Scientist: The target is a MerR family transcriptional regulator from Microbacteriaceae, possibly a single domain of it: MTASLVLALPPRLDLGMVAAASGVHPDLVRRFVDLGLVSARRDDSGRLWFSPAAPGLVRRIVRLHADLSLNYTAVALVIDLLDRIDVLENRRWALR

The starting binder is a nanobody, numbered sequentially rather than by an antibody scheme: EVQLVESGGGLVQPGRSLTLSCAASGFILSGYRMGWYRQAPGKQRELVAAIKIILTDYADSVKGRFTISRDNAKNSIYLQMNSLRPEDTALYYCARFEGTLGGGGEPVWGQGTQVTVSS

This is the structural model for those sequences.
């Protein structure tokens, strides 16, 4: 995939890159960080950095909200429960 | 640089209360599973309390006496310890684990704060 090679995501994404890759406004990504739905690192200047997996996660959160008519607080509970199920089934050490 | 700094430990008499604080830097705390662990002399480190986005977990030995909480504006978690007993004596550590749905790296540990409960 030649386009993928040219457009390969860097090891870390800033807020704007996550928003663009997710098709959402940066304010929504920031709201997800504040709600704990998306993990972010913060450098010394206060800038937020995200893993390359963040755009996919943002899209999943938006789909849960839209498809199930859940507000984002309810989405947070769903995510906590899914993580707990993974722990109980020994599927993910994220859990760790 | 990711760091966790605990504070609030001390020497107290049985039945009294303490509040431990853990200030995080280098990451946005709300997106990670956070917890308090403790290690008493001669014992293995054990989970005391943990918090993710909404759900909390507690060790059976502290349920009803200890409460974990989060203040996202201060990028901090707390452990309110009520009705302290001598067996709560330990070095208490703050820890950060994985972020949402498997994100994040290795666990990060603080330096620990000593809690001593004795007459």
């Amino acid at each position: 995939m030649t386009a993928s090679l040219v457009l390969a995501l860097p090891p870390r994404l800033d807020l704007g890159m996550v928003a663009a890759a997710s098709g959402v406004h940066p304010d929504l990504v920031r709201r997800f960080v504040d709600l704990g739905l998306v993990s972010a690192r913060r450098d010394d200047s206060g800038r937020l950095w995200f893993s390359p997996a963040a755009p996919g996660l943002v899209r999943r959160i938006v789909r849960l909200h839209a498809d199930l008519s859940l507000n984002y607080t309810a989405v947070a509970l769903v995510i906590d429960l899914l993580d707990r199920i993974d722990v109980l089934e020994n599927r993910r050490w994220a859990l760790r | 640089e990711v760091q966790l700094v605990e504070s609030g430990g001390g020497l107290v008499q049985p039945g009294r209360s303490l509040t431990l604080s853990c200030a995080a830097s280098g990451f946005i705390l709300s997106g990670y599973r956070m917890g308090w662990y403790r290690q008493a002399p001669g014992k293995q480190r054990e989970l005391v309390a943990a918090i993710k986005i909404i759900l909390t977990d507690y060790a059976d030995s502290v349920k009803g006496r200890f409460t974990i909480s989060r203040d996202n504006a201060k990028n901090s978690i707390y452990l309110q310890m009520n009705s302290l007993r001598p067996e709560d004596t330990a070095l208490y550590y703050c820890a950060r684990f994985e972020g949402t749905l498997g994100g994040g790296g290795e666990p990060v540990w603080g330096q620990g704060t000593q809690v001593t409960v004795s007459s």

Where do they meet?

Colleague: At a largely helical site. Binder CDR1 runs along the target's Val33 to Arg42 stretch, CDR2 sits around target Asp80, and CDR3 reaches target Leu57 and Ile79. All structures and binding changes here are computed predictions, with no measurement to confirm them.

Scientist: What does the mutant with p.Gly26Thr and p.Ile53Thr do?

Colleague: It is predicted to weaken binding greatly, so the starting design remains our reference. Binder Gly26 makes a backbone hydrogen bond with target Arg42, while binder Ile53 nestles against target Gly36, Leu37, Ala76 and Asp80. The mutant has no reliable pose, and either substitution could be responsible.

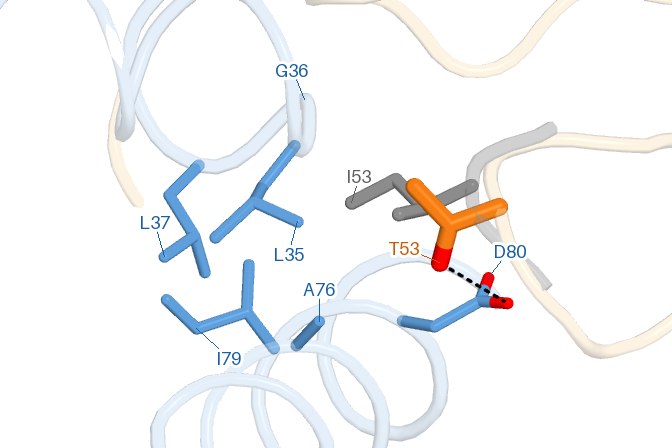
p.Ile53Thr near target Leu37, Ala76 and Asp80, with the old side chain gray, the new orange and target residues blue. Here and below, any dashes link polar atoms that lie close in one sampled model; the text counts only contacts that most of the models share.

Scientist: And p.Phe27Leu with p.Leu55Ala?

Colleague: Binding is far less likely, by the model. Binder Phe27 only grazes the target, whereas Leu55 lies against target Leu77, Asp80 and Leu81. Losing that hydrophobic cover may be the greater cost, though this pair cannot establish it.

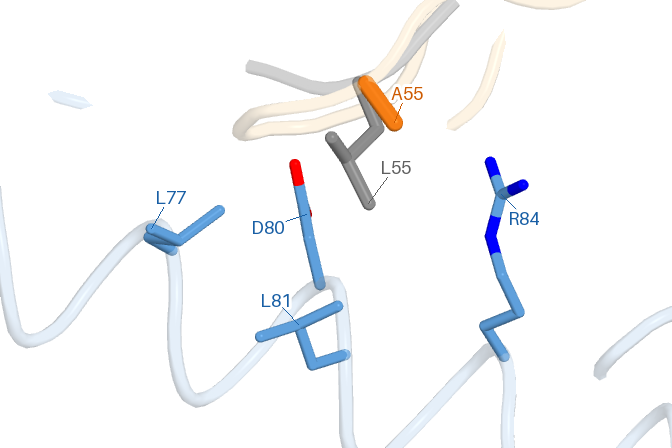
p.Leu55Ala overlaid on the earlier pose, near target Leu77 and Leu81.

Scientist: What about p.Tyr32Leu?

Colleague: Predicted binding falls sharply. The binder's tyrosine rests on target Ser39, and the mutant cannot be placed with confidence. Leucine perhaps lacks the reach or polarity this spot needs.

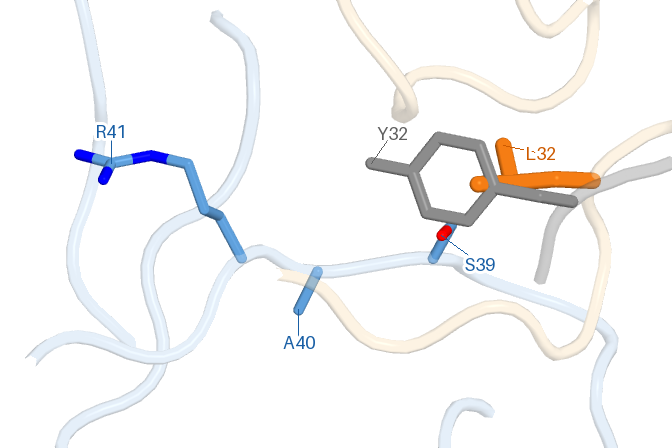
p.Tyr32Leu beside target Ser39, Ala40 and Arg41.

Scientist: How does p.Ser30Asn fare?

Colleague: It is predicted to strengthen binding and becomes the reference. In CDR1, serine hydrogen-bonds to the backbone of target Val33; asparagine bonds to that of Asp34 instead and touches target Gly36. The longer amide seems to fit better, although binder Lys52 loses contact with target Asp80.

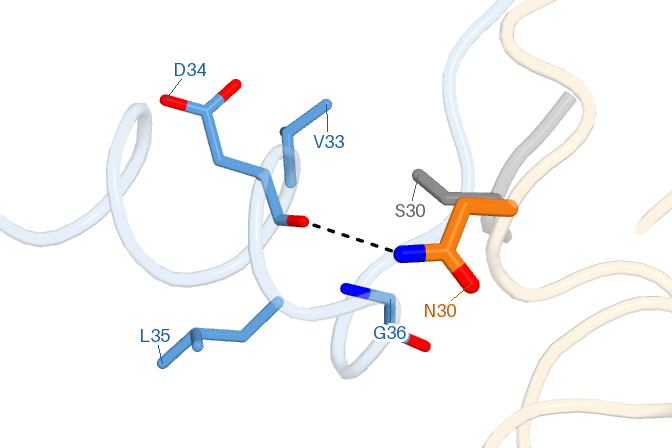
p.Ser30Asn beside target Val33, Asp34 and Gly36.

Scientist: With Asn30 in place, what does p.Tyr32Arg do?

Colleague: The model makes binding much less likely. The ring against target Ser39 is gone, and no dependable pose emerges. Flexible arginine apparently cannot replace it in this background.

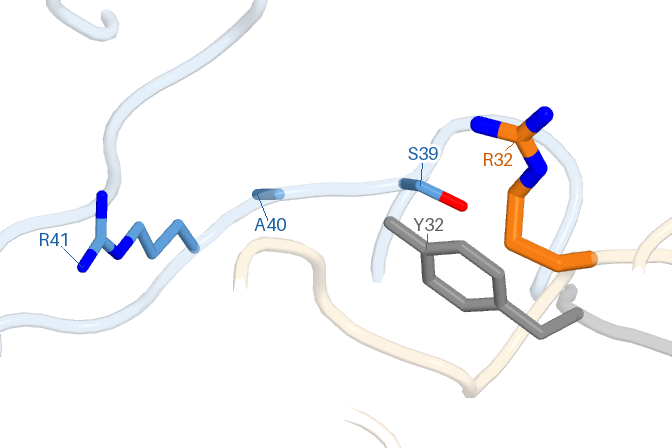
p.Tyr32Arg near target Ser39 and Arg41.

Scientist: Suppose p.Tyr32Arg comes with p.Leu101Tyr?

Colleague: Expected binding is again far below the reference. Leu101, in the binder's CDR3, contacts target Leu57, Arg60 and Ile79. Since p.Tyr32Arg is already damaging alone, the new tyrosine's effect is unclear.

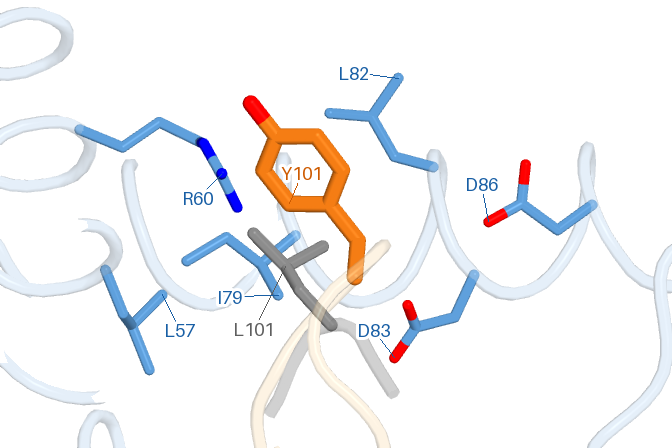
p.Leu101Tyr near target Leu57, Arg60 and Ile79.

Scientist: And p.Leu55Asn with p.Leu101Tyr?

Colleague: That pair is predicted to weaken binding severely. Both binder leucines cover largely hydrophobic surface, where new polar groups could be costly to bury. Without a trustworthy pose, that remains an inference.

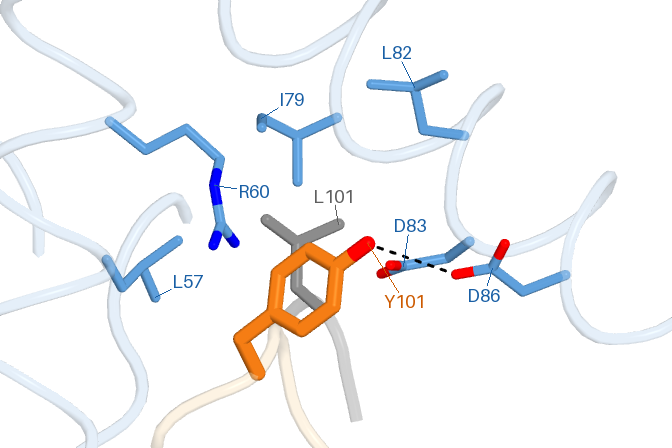
p.Leu101Tyr with target Leu57, Ile79 and Leu82.

Scientist: What happens with p.Asn30Tyr and p.Asp57Gln?

Colleague: This mutant is much less likely to bind, by the model. It gives up both the amide that bonds to target Asp34 and the charge that pairs with target Arg84. Either loss could matter.

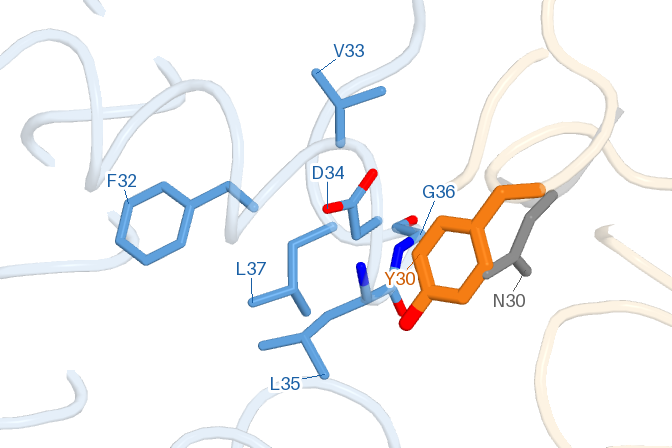
p.Asn30Tyr overlaid on the earlier pose, near target Asp34 and Gly36.

Scientist: How about p.Thr100Arg?

Colleague: Modelled binding weakens. This CDR3 threonine hydrogen-bonds to the backbone of target Gly36 and Leu37 and touches Leu57 and Ile79. Arginine instead meets target Leu82, Asp83 and Asp86, forming a salt bridge with the last. That apparently fails to repay the lost contacts.

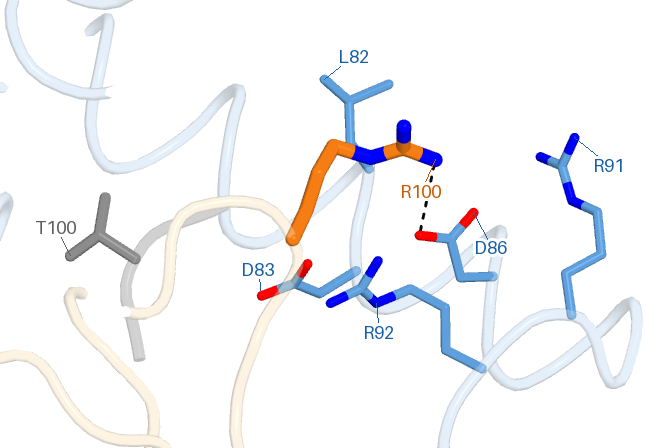
p.Thr100Arg near target Leu82 and Asp86, with the old binder overlaid on the new pose.

Scientist: And p.Ala50Pro?

Colleague: Predicted binding is about the same, so alanine stays. Neither residue steadily touches the target. Elsewhere, gains such as a salt bridge from binder Arg33 to target Asp83 accompany a lost hydrogen bond to target Leu37.

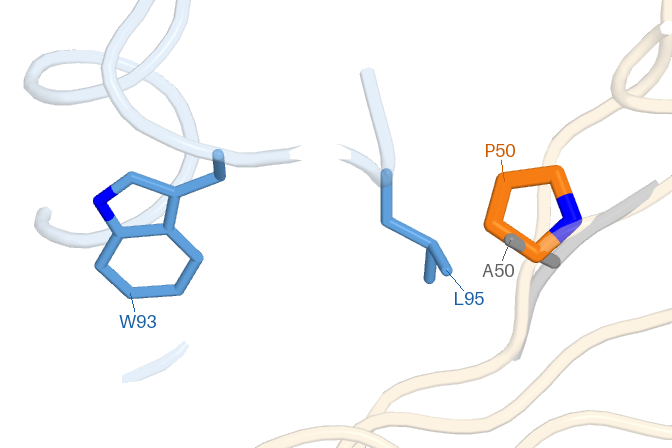
p.Ala50Pro with target Trp93 and Leu95.

Scientist: What comes of p.Lys52Arg with p.Gly104Ser?

Colleague: The pair is predicted to strengthen binding, and both enter the reference. Binder Arg52 keeps lysine's salt bridge to target Asp83 and adds packing against Asp80 and Arg84, despite the latter's like charge. Binder Arg33 also pairs with Asp83, while binder Thr100 loses some contacts. Position 104 has no steady contact either way, which points toward Arg52 without isolating it.

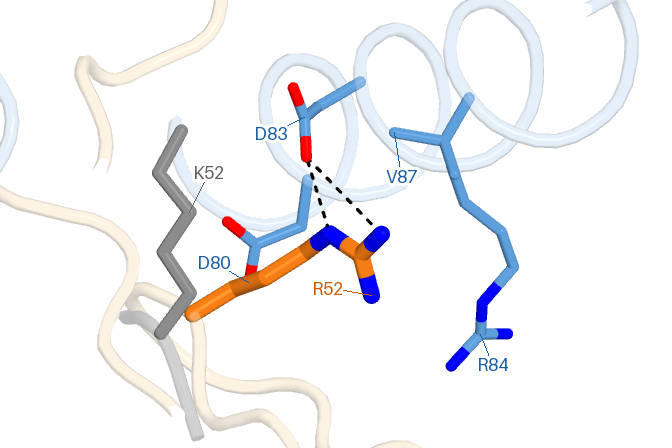
p.Lys52Arg among target Asp80, Asp83 and Arg84.

Scientist: From there, what does p.Gly31Arg do?

Colleague: It makes binding far less likely, by the model. The binder's glycine backbone hydrogen-bonds to target Ser39, whereas arginine merely brushes target Leu35 and Gly36. The pose shifts and binder Asn30 loses its hydrogen bond, suggesting there is little room for a large side chain.

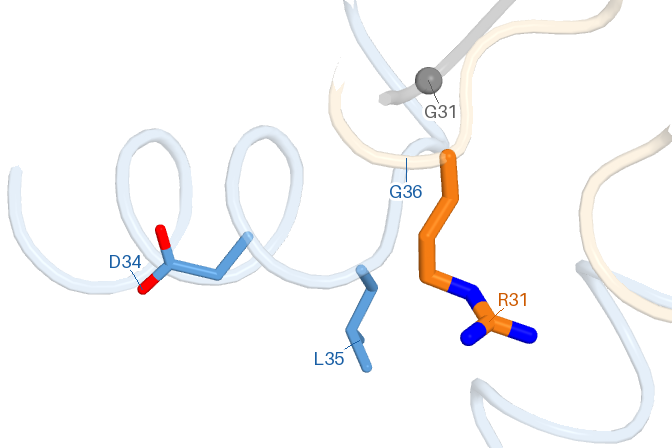
p.Gly31Arg near target Leu35 and Gly36, with the old binder overlaid on the new pose.

Scientist: And p.Asn30Tyr by itself?

Colleague: A large loss of binding is predicted, with no credible pose. Serine and asparagine both hydrogen-bond to the target backbone here; a bulky ring probably cannot fit closely enough to do so.

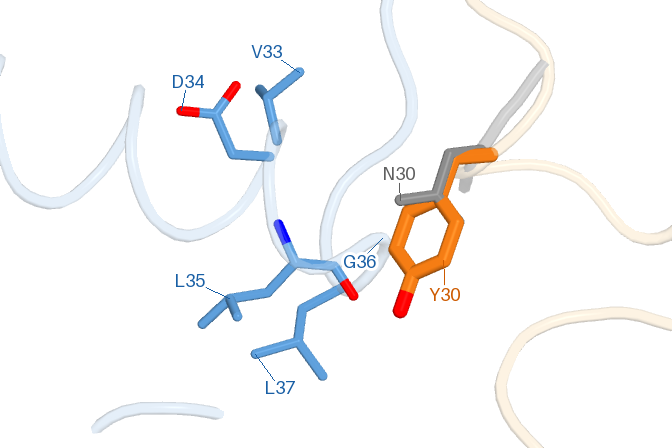
p.Asn30Tyr overlaid on the earlier pose, beside target Val33 to Leu37.

Scientist: What about p.Tyr32Arg with p.Leu101Phe?

Colleague: This mutant is more likely to bind, by the model, and becomes the reference. Binder Phe101 keeps leucine's contacts with target Leu57, Arg60 and Ile79 and extends to Leu64 and Leu82, plausibly filling the hydrophobic patch better. Binder Arg32 still touches target Ser39 and adds a hydrogen bond to the Gly36 backbone. The pose shifts, costing binder Phe27 and Ile28 some packing. Given its earlier results, Arg32 seems to depend on context, perhaps Phe101 or the substitutions at 52 and 104.

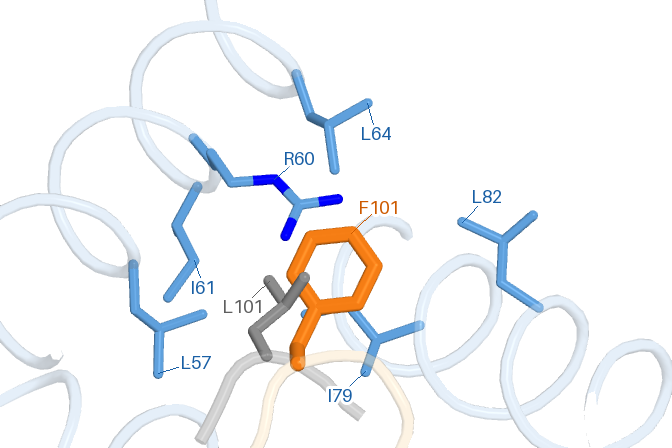
p.Leu101Phe among target Leu57, Leu64, Ile79 and Leu82.

Scientist: How does p.Leu55Ala fare alone?

Colleague: Computed binding drops steeply, and no convincing pose remains. Binder Leu55 now lies against target Leu77, Asp80, Leu81 and Arg84. Alanine could still offer the backbone hydrogen bond to Asp80, so the missing side-chain packing is the likely cause.

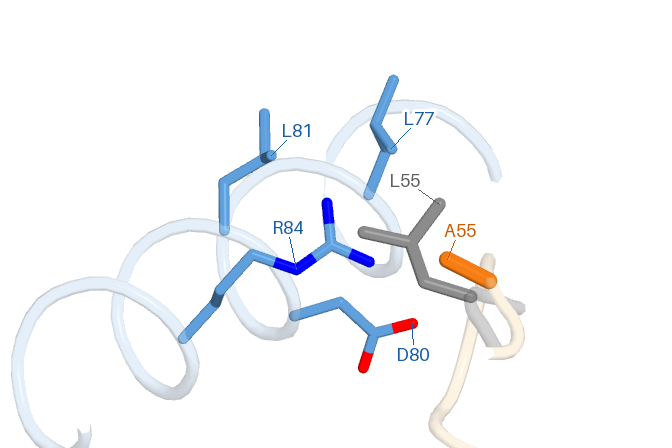
p.Leu55Ala overlaid on the earlier pose, near target Leu77, Leu81 and Arg84.

Scientist: And p.Arg32Tyr with p.Phe97Pro?

Colleague: Together they are predicted to weaken binding. Tyrosine keeps the contact with target Ser39 but loses the bond to Gly36. Binder Pro97 gains a contact with target Trp93, and binder Gly31 bonds to Ser39, yet these evidently fall short. Proline might also distort CDR3, so the cause is unresolved.

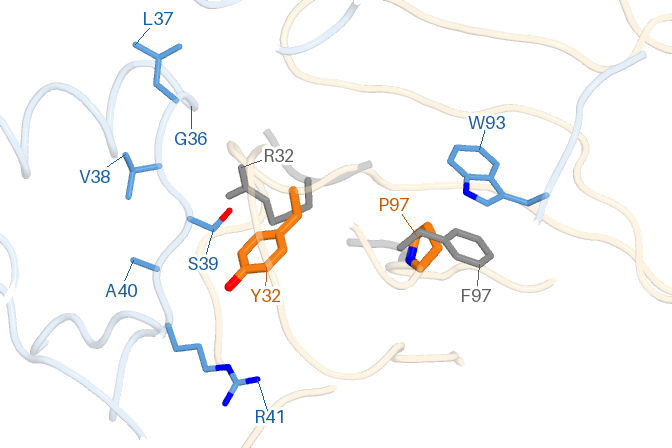
p.Arg32Tyr and p.Phe97Pro with target Gly36, Ser39 and Trp93.

Scientist: What does p.Thr100Arg do in this reference?

Colleague: It leaves predicted binding essentially unchanged and is not kept. Binder Thr100 now contacts target Asp83, so it no longer has its earlier loop bonds to lose. Arginine touches target Leu82 and pairs with Asp86, but nearby target Arg91 may offset that attraction.

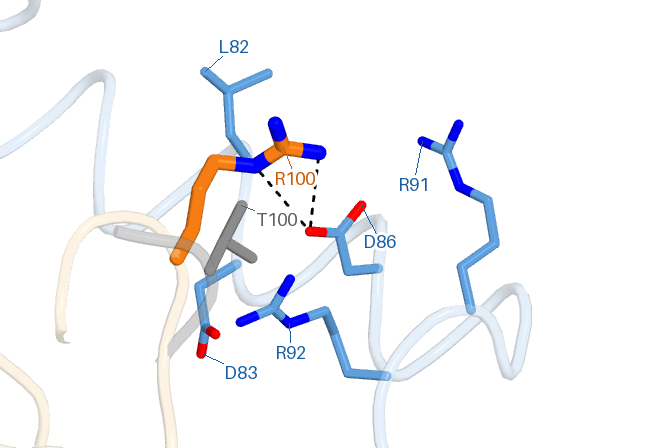
p.Thr100Arg near target Leu82, Asp86 and Arg91.

Scientist: And p.Ile54Val?

Colleague: Binding is about equally likely, by the model, and isoleucine stays. Valine loses contact with target Ala76 but retains Leu77 and the backbone hydrogen bond to Asp80, so the extra carbon appears dispensable.

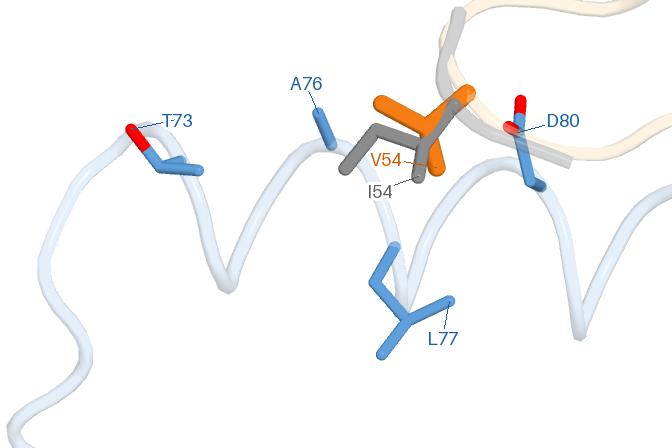
p.Ile54Val beside target Ala76, Leu77 and Asp80.

Scientist: Which design comes out best overall?

Colleague: The one carrying p.Ser30Asn, p.Tyr32Arg, p.Lys52Arg, p.Leu101Phe and p.Gly104Ser. It has a confidently modelled interface and is predicted to bind far better than the start: EVQLVESGGGLVQPGRSLTLSCAASGFILNGRRMGWYRQAPGKQRELVAAIRIILTDYADSVKGRFTISRDNAKNSIYLQMNSLRPEDTALYYCARFEGTFGGSGEPVWGQGTQVTVSS

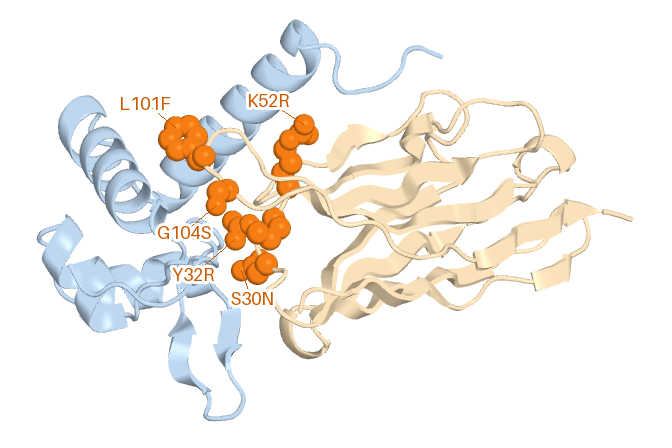
The final complex, with the target pale blue, the binder pale orange and side chains that differ from the start as orange spheres.

Scientist: So what does this target want from a binder?

Colleague: The predictions favor hydrophobic residues at binder positions 53 to 55, with their backbone hydrogen-bonded to target Asp80. Leucine matters at 55, while 54 accepts isoleucine or valine. Complementary charges flank them: binder Arg33 and Arg52 against target Asp83, and binder Asp57 against target Arg84.

In CDR1, they favor a compact hydrogen-bonding residue at 30, preferably asparagine, and glycine at 31. Binder Phe101 covers the hydrophobic patch around target Leu57 and Ile79, though it is supported only in combination with Arg32.

They argue against bulk at binder positions 30 and 31, trimming Leu55, and replacing Tyr32 alone with leucine or arginine. An added salt bridge from position 100 brings no predicted gain, so a new charge pair has to be weighed against the contacts it displaces.